A binder for this site on the DUF2384 domain-containing protein from Bacteroidota has a mixed surface to cover. Aliphatic and aromatic side chains lie among charged ones, so it must shield the nonpolar parts from water without burying charges unpaired.

Target sequence: MLVREKQWLKLRQKLKDDFGKAPDVNAILFLIGIRELGKLKKKFTKEEKQDLMHIATCSILSVSGYYELKAVDQEGWPHWVAKKPLPVMDLIEQEDFLKDHIIRYFEEMELL

Starting design, a helical minibinder of 78 residues: MSKSERMLNFIILLILIAIVLQIAEAGDDVDEKTLERAYRIYKRLKKAGDENPKLLENAKEILMENPRFRRYYERQEQ

Predicted structure:
Amino acid sequence: MLVREKQWLKLRQKLKDDFGKAPDVNAILFLIGIRELGKLKKKFTKEEKQDLMHIATCSILSVSGYYELKAVDQEGWPHWVAKKPLPVMDLIEQEDFLKDHIIRYFEEMELL
Amino acid sequence: MSKSERMLNFIILLILIAIVLQIAEAGDDVDEKTLERAYRIYKRLKKAGDENPKLLENAKEILMENPRFRRYYERQEQ
């Protein structure tokens, strides 16, 4: 059992305790994307949800140097540039990679 | 503010976002427990400070559009 798997279970339990259900990776990415955008609406379009998950993915992966913030446009959308290639991974490895980086993202927010 | 408080506030902000969207989707079907959680979390984040003031304002605006949340909020603020 990996140390990151235990940390992931703790995070999901914390969210379940406070929210009432444990969100999956995609749900967590969506929420992170809204926070990164800084705007909340009653309803996001399908395209906006995809964009929110994309900027969230870039943001969490930036803690390891895969992406770098280039600019924030006038509407508040961050624009990321890839800095190094992602490892070659199957679908299970990709999910674990994202979980690890979500954990690191929360740890980085604590660093002050 | 301590490191633990900052991390906890960030997680709680994500939870608020999720609950706000849940209440917006549920309309009149929202249960009392969800209204109570939304109120408690909103007030906690408001007290903690202004790291995300626009997002917190957006959250309150959306919540207050729900009549059941509006009545709950007004009752608590008496």
């Amino acid at each position: 059992m990996l140390v990151r798997e235990k940390q992931w279970l703790k995070l999901r339990q914390k969210l379940k305790d406070d929210f009432g259900k444990a969100p999956d990776v995609n749900a967590i990415l969506f929420l992170i994307g809204i926070r990164e955008l800084g705007k909340l609406k009653k309803k996001f379009t399908k395209e906006e949800k995809q964009d929110l998950m994309h900027i969230a993915t870039c943001s969490i992966l930036s803690v390891s140097g895969y992406y770098e913030l280039k600019a924030v446009d006038q509407e508040g959308w961050p624009h990321w540039v890839a800095k190094k290639p992602l490892p070659v991974m199957d679908l299970i490895e990709q999910e674990d990679f994202l979980k690890d980086h979500i954990i690191r993202y929360f740890e980085e927010m604590e660093l002050l | 503010m301590s490191k633990s408080e900052r991390m906890l506030n960030f997680i709680i902000l994500l939870i608020l976002i999720a609950i706000v969207l849940q209440i917006a989707e549920a309309g009149d079907d929202v249960d009392e427990k969800t209204l109570e959680r939304a109120y408690r979390i909103y007030k906690r984040l408001k007290k903690a400070g202004d790291e995300n003031p626009k997002l917190l304002e957006n959250a309150k605006e959306i919540l207050m559009e729900n009549p059941r949340f509006r009545r709950y909020y007004e009752r608590q603020e008496q």

All structures and outcomes here come from computation, and none has been measured in an assay. Each design is made from the best design so far and compared with it.

Design 1 replaces I with G at position 11 and L with F at 21, both in helix 1, and L with H at 55 in helix 3. I11 grazes target L11, K14 and L15, L21 rests on target F30 and L40, and L55 lies against target R35, G38, K39 and L40. For predicted binding, the combination is very harmful. No reliable pose emerges, so contacts cannot explain the loss.

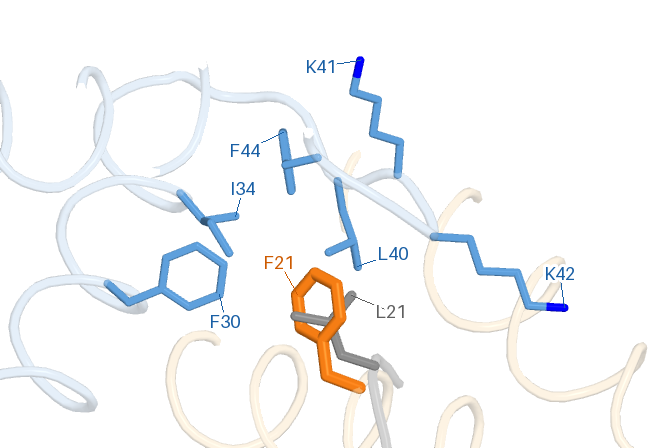
L to F at position 21 near target F30, I34 and L40, with the old side chain gray, the new one orange and target residues blue. Dashes in these pictures mark polar contacts in a single prediction; the discussion ignores those that don't recur across predictions.

Design 2 changes R to F at position 6 and F to L at 10 in helix 1. R6 skims target M109 and L112, while F10 sits against target R35, Y105, F106 and M109. The predicted effect on binding is about null, and neither replacement is kept. F6 finds no stable partner, and L10 keeps all but target F106, which binder I11 picks up, perhaps compensating for the missing ring.

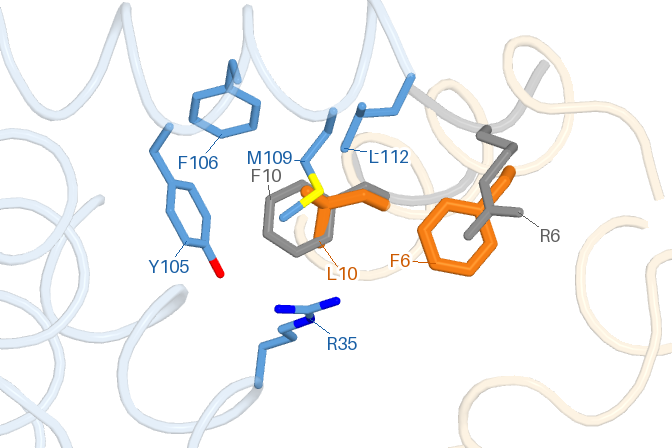
F to L at position 10 and R to F at 6, with target R35, Y105, F106, M109 and L112.

Design 3 changes K to H at position 3, where the lysine meets target E110, and L to W at 55, beside target R35 and the G38 to L40 loop. Binding drops, per model. H3 hydrogen-bonds to the backbone of target L111, and W55 adds target I34. The indole may be too bulky despite its extra contact, but neither replacement is tested alone.

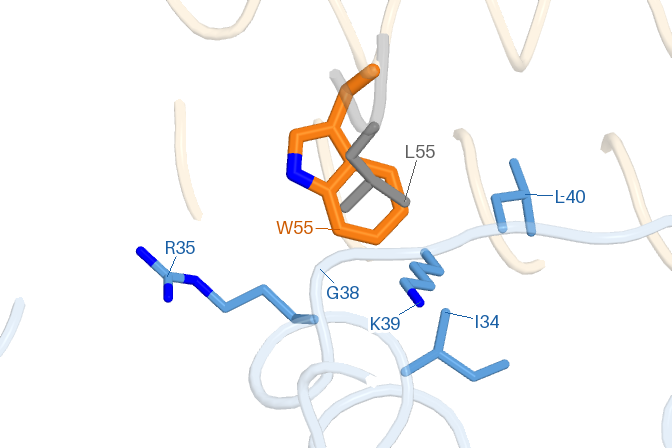
L to W at position 55, with target I34, R35 and G38 to L40.

Design 4 changes I to E at position 62 in helix 3, where the isoleucine covers target L40, K41 and K42. For modelled binding, this is very harmful. E62 retains only K41 and forms no salt bridge. Despite its lysines, this stretch of target seems to need a nonpolar partner for L40 and the lysines' carbon chains.

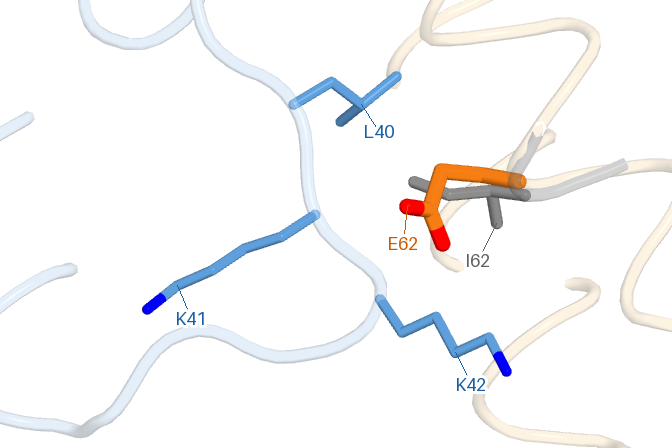
I to E at position 62, with target L40, K41 and K42.

Design 5 changes R to K at position 68 in helix 4, which has no consistent contact with the target. The computed effect on binding is negligible, and R68 stays. The lysine makes no lasting contact either, as expected for a swap of like charges away from the interface.

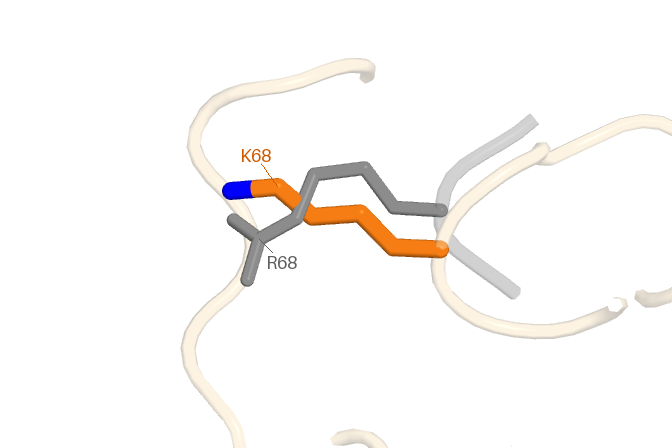
R to K at position 68, with no target residue near enough to draw.

Design 6 changes N to Q at position 58 in helix 3. The asparagine leans on target L40 and hydrogen-bonds to its backbone. Predicted binding rises, making this the best design so far. Q58 keeps the hydrogen bond without the packing, and its longer reach may improve the geometry. A close approach of like charges, binder K54 and target K39, also disappears, but it does so in designs 2 to 5 without any gain.

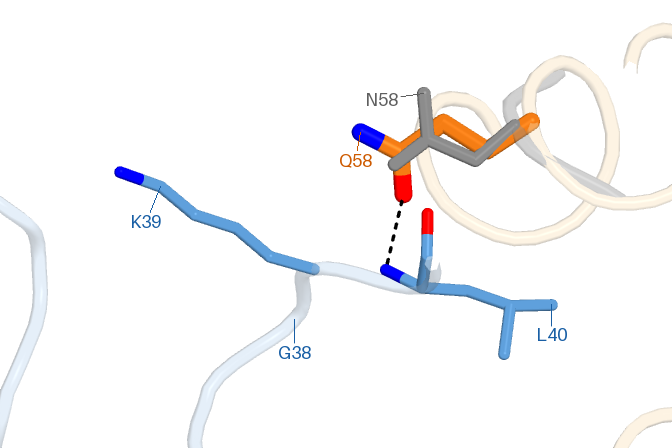
N to Q at position 58, with target G38, K39 and L40.

Design 7, carrying Q58, changes A to F at position 18 in helix 1 and N to Y at 52 in a loop. A18 fits against target F19 and L31, and N52 just reaches target R35. For predicted binding, the pair is very harmful. F18 keeps the same neighbors, while Y52 lies on R35 and hydrogen-bonds to it. Crowding by either ring is possible, though the contacts do not show it.

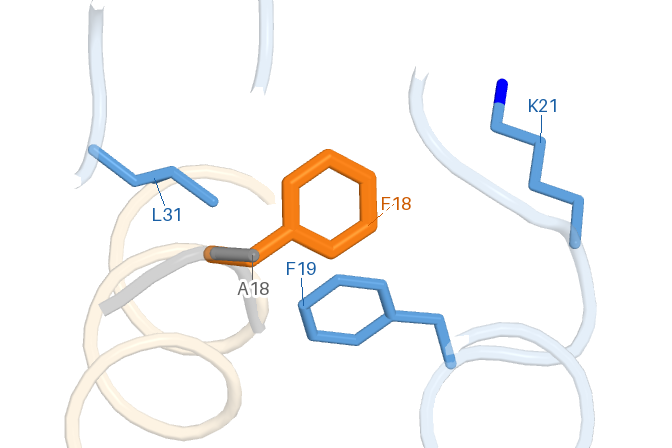
A to F at position 18, with target F19, K21 and L31.

Design 8 changes K to I at position 3 and L to W at 55. Here K3 touches target E110 and L112 and hydrogen-bonds to the latter's backbone, while L55 spans target R35 and G38 to L40. The modelled effect on binding is strongly unfavorable. I3 loses hold of the target, and W55 again adds target I34. Tryptophan is a recurring suspect, but losing the lysine's contacts may also cost.

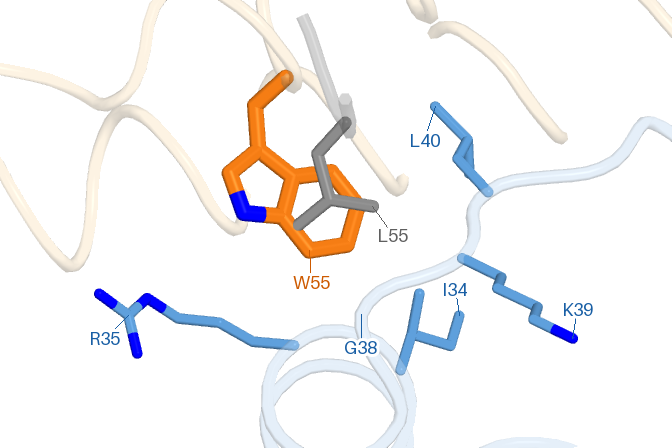
L to W at position 55, beside target I34, R35, K39 and L40.

Design 9 changes I to A at position 15 and A to S at 18, a turn apart in helix 1. I15 contacts target L15, D18 and F19, and A18 contacts target F19 and L31. Binding rises, per model, and both replacements carry forward. A15 keeps D18 and F19, S18 keeps both neighbors, and binder I11, L14 and I17 gain target D18, F19 and R35, respectively. Small side chains here may let the helix settle closer.

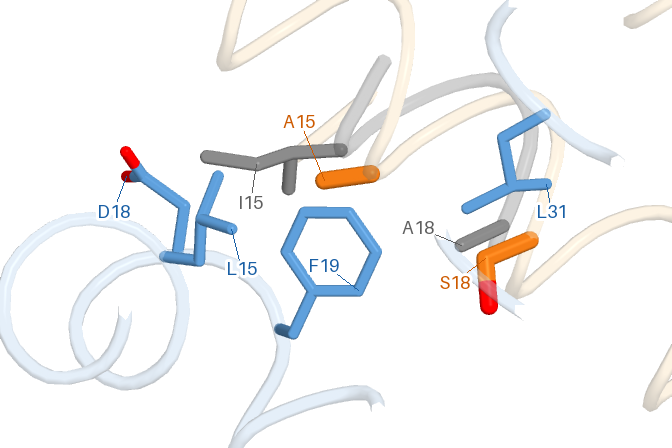
I to A at position 15 and A to S at 18, with target L15, D18, F19 and L31.

Design 10 changes L to F at position 14 and A to L at 15. L14 nestles among target F19, L31 and I32, with A15 against target D18 and F19. For computed binding, this is very harmful. The pose shifts: F14 now meets target P23, A27, I28 and L31, and the new leucine meets target L15, F19 and P23. The combined bulk probably pushes helix 1 out of place.

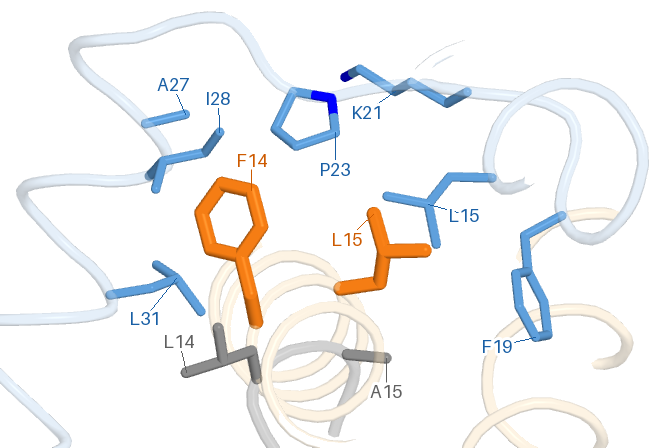
L to F at position 14 and A to L at 15, with target F19, P23, A27, I28 and L31.

Design 11 changes L to Y at position 55 and I to Q at 62. Together the old residues cover target R35 and G38 to K42. The predicted effect on binding is strongly unfavorable. Y55 hydrogen-bonds to the R35 backbone but leaves K39 and L40, Q62 only brushes the loop, and binder L21 loses target L40. A new polar bond apparently cannot make up for the lost nonpolar cover.

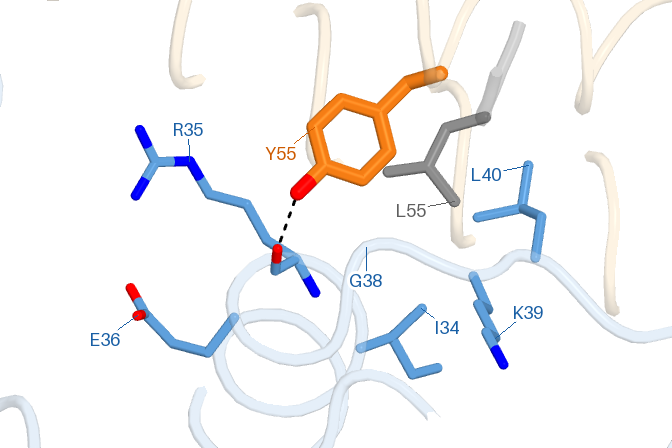
L to Y at position 55, with target R35, G38, K39 and L40.

Design 12 changes I to M at position 17 and N to D at 52. I17 touches target L31, I34 and R35, while N52 is in marginal contact with R35. Modelled binding rises, and both are kept. M17 trades R35 for target L40, and D52 forms a salt bridge with R35. The gain may come from the charge pairing, the flexible methionine's reach, or both.

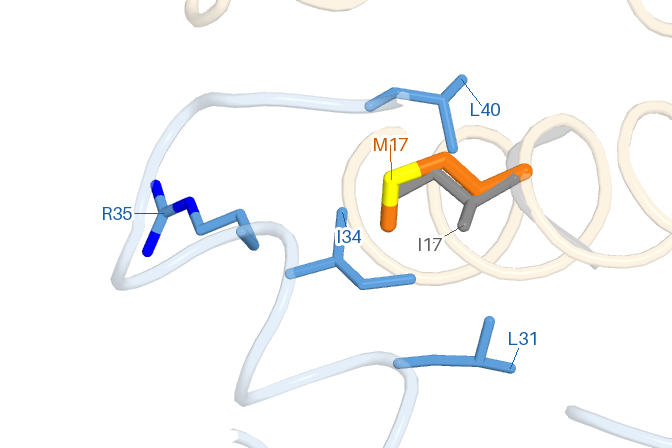
I to M at position 17, with target L31, I34, R35 and L40.

Design 13 changes M to L at position 7, I to G at 12 and L to M at 21, all in helix 1. M7 meets target F106 and E110, I12 grazes target D18, and L21 sits on target F30, L40 and F44. For predicted binding, the set is beneficial and carries forward. L7 contacts target K14, F106 and L111, the G12 backbone hydrogen-bonds to D18, and M21 adds target I34. Binder R6 also gains hydrogen bonds to the backbone of target M109 and E110. Fuller nonpolar packing is a plausible cause, though no single replacement can be credited.

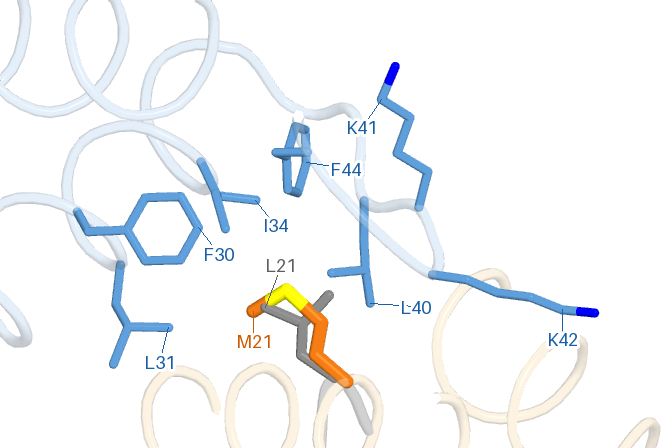
L to M at position 21, with target F30, I34, L40 and F44.

Design 14 changes K to I at position 3, next to target E110, and L to Y at 14, among target F19, L31 and I32. The computed effect on binding is strongly unfavorable. I3 scarcely reaches E110, while Y14 adds target R35 and F106. The phenol may be too large or polar for this hollow, but I3 also appears in design 8 and could share the blame.

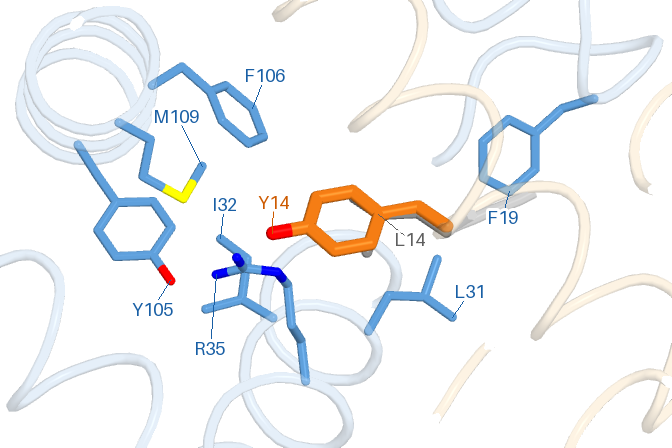
L to Y at position 14, with target F19, L31, I32, R35 and F106.

Design 15 changes only L to E at position 14, again amid target F19, L31 and I32. Binding drops, per model. E14 loses I32 and forms a salt bridge with target R35, while binder D52 loses its own. The design seems merely to exchange bridges, at the price of a charge in nonpolar surroundings.

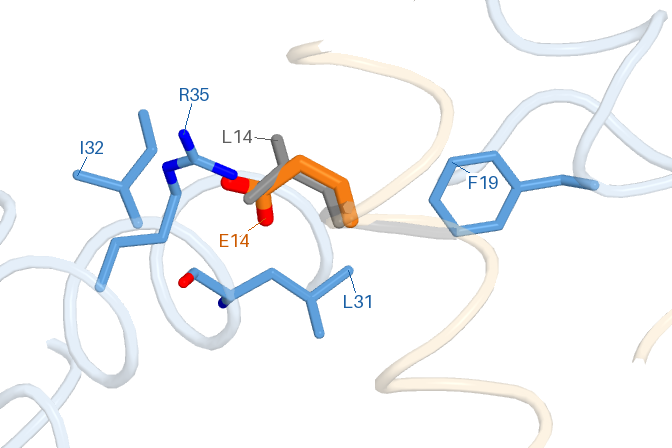
L to E at position 14, with target F19, L31, I32 and R35.

Design 16 changes L to I at position 14, in that same hollow, and E to D at 65 in helix 3, where the glutamate pairs with target K42. For predicted binding, this is inconsequential, and neither is kept. D65 preserves the salt bridge. I14 gives up target I32, but binder F10 takes it over, which may explain the tolerance.

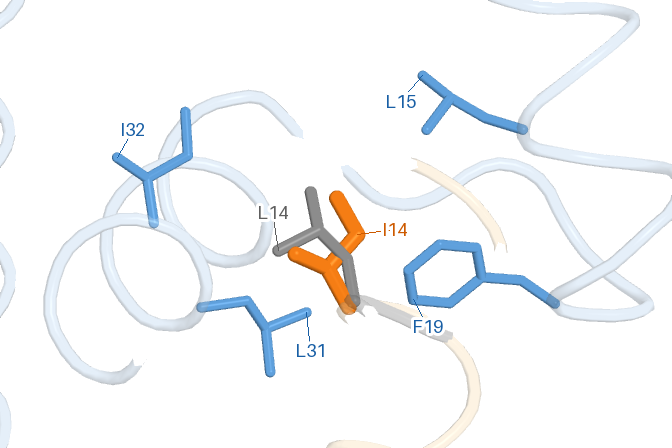
L to I at position 14, with target L15, F19, L31 and I32.

Design 17 changes I to V at position 19 in helix 1, where the isoleucine only skims target D18. The modelled effect on binding is about null, so I19 stays. V19 makes no persistent contact, suggesting that this edge position has little to lose.

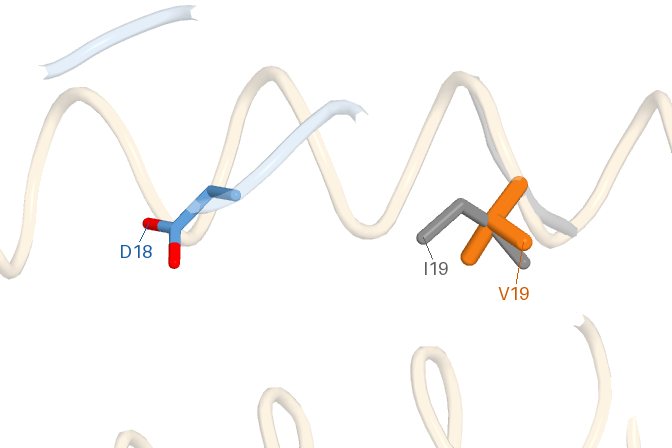
I to V at position 19, with target D18.

Design 18 changes A to M at position 59 in helix 3, just within reach of target L40. Predicted binding holds steady, and A59 stays. M59 settles on L40, but binder L55 loses that contact and binder I62 loses target K41. Packing appears to be redistributed with no net gain.

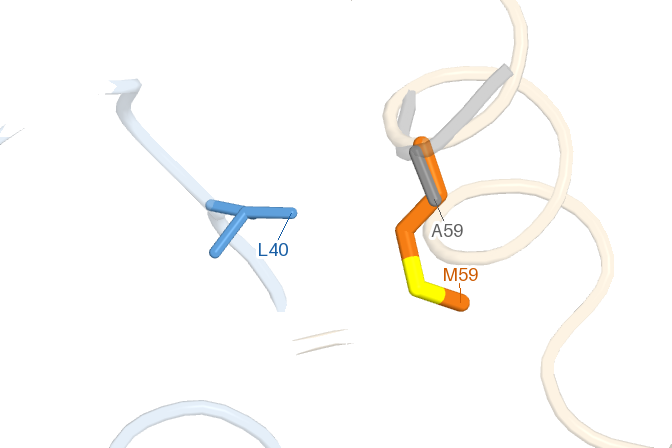
A to M at position 59, with target L40.

Design 19 changes L to I at position 14, R to P at 44 in helix 2, and L to G at 55. L14 contacts target F19, L31 and I32, R44 forms a salt bridge with target D18, and L55 covers target R35 and G38 to L40. For computed binding, the set is very harmful, and no dependable pose remains to inspect. Since design 16 tolerates I14, the likelier causes are proline and glycine, which remove interacting side chains and tend to destabilize helices.

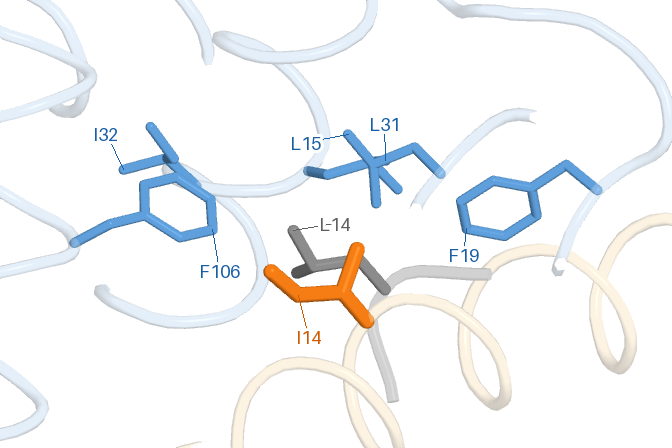
L to I at position 14, with target F19, L31, I32 and F106.

The overall best is design 13, predicted to bind far better than the start, with a confidently modelled interface. It carries L7, G12, A15, M17, S18, M21, D52 and Q58.

Final sequence: MSKSERLLNFIGLLALMSIVMQIAEAGDDVDEKTLERAYRIYKRLKKAGDEDPKLLEQAKEILMENPRFRRYYERQEQ

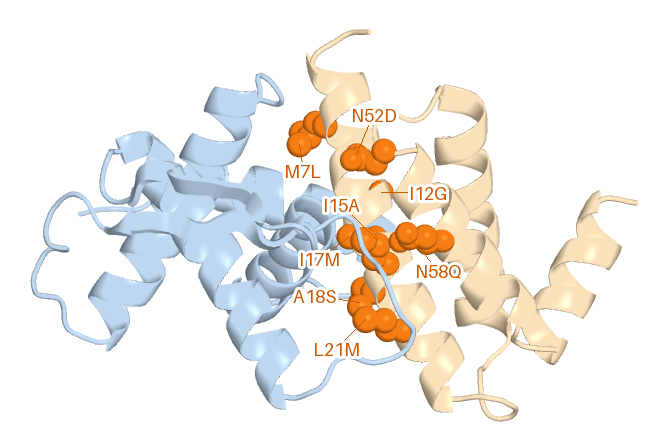
The whole final complex, with the target pale blue, the binder pale orange and side chains that differ from the start as orange spheres.

The predictions favor a binder whose helix 1 presents a nonpolar face: L7 and F10 near target F106, leucine or isoleucine at 14 against target F19 and L31, and flexible methionines at 17 and 21 reaching target I34 and L40. Binder positions 15 and 18 do best small. On helix 3, they favor aliphatic L55 and I62 over the target's G38 to K42 loop, with Q58 hydrogen-bonding to its backbone. Around this core, binder R44, D52 and E65 pair with target D18, R35 and K42, respectively.

The clearest thing to avoid is glutamate at binder position 14 or 62, even with a positive target residue nearby. On evidence from combined replacements, the predictions also disfavor aromatic rings at 14, 18 and 55, the loss of K3, and helix breakers at 44 and 55. They favor side chains sized to the space available, with charges paired around the nonpolar core.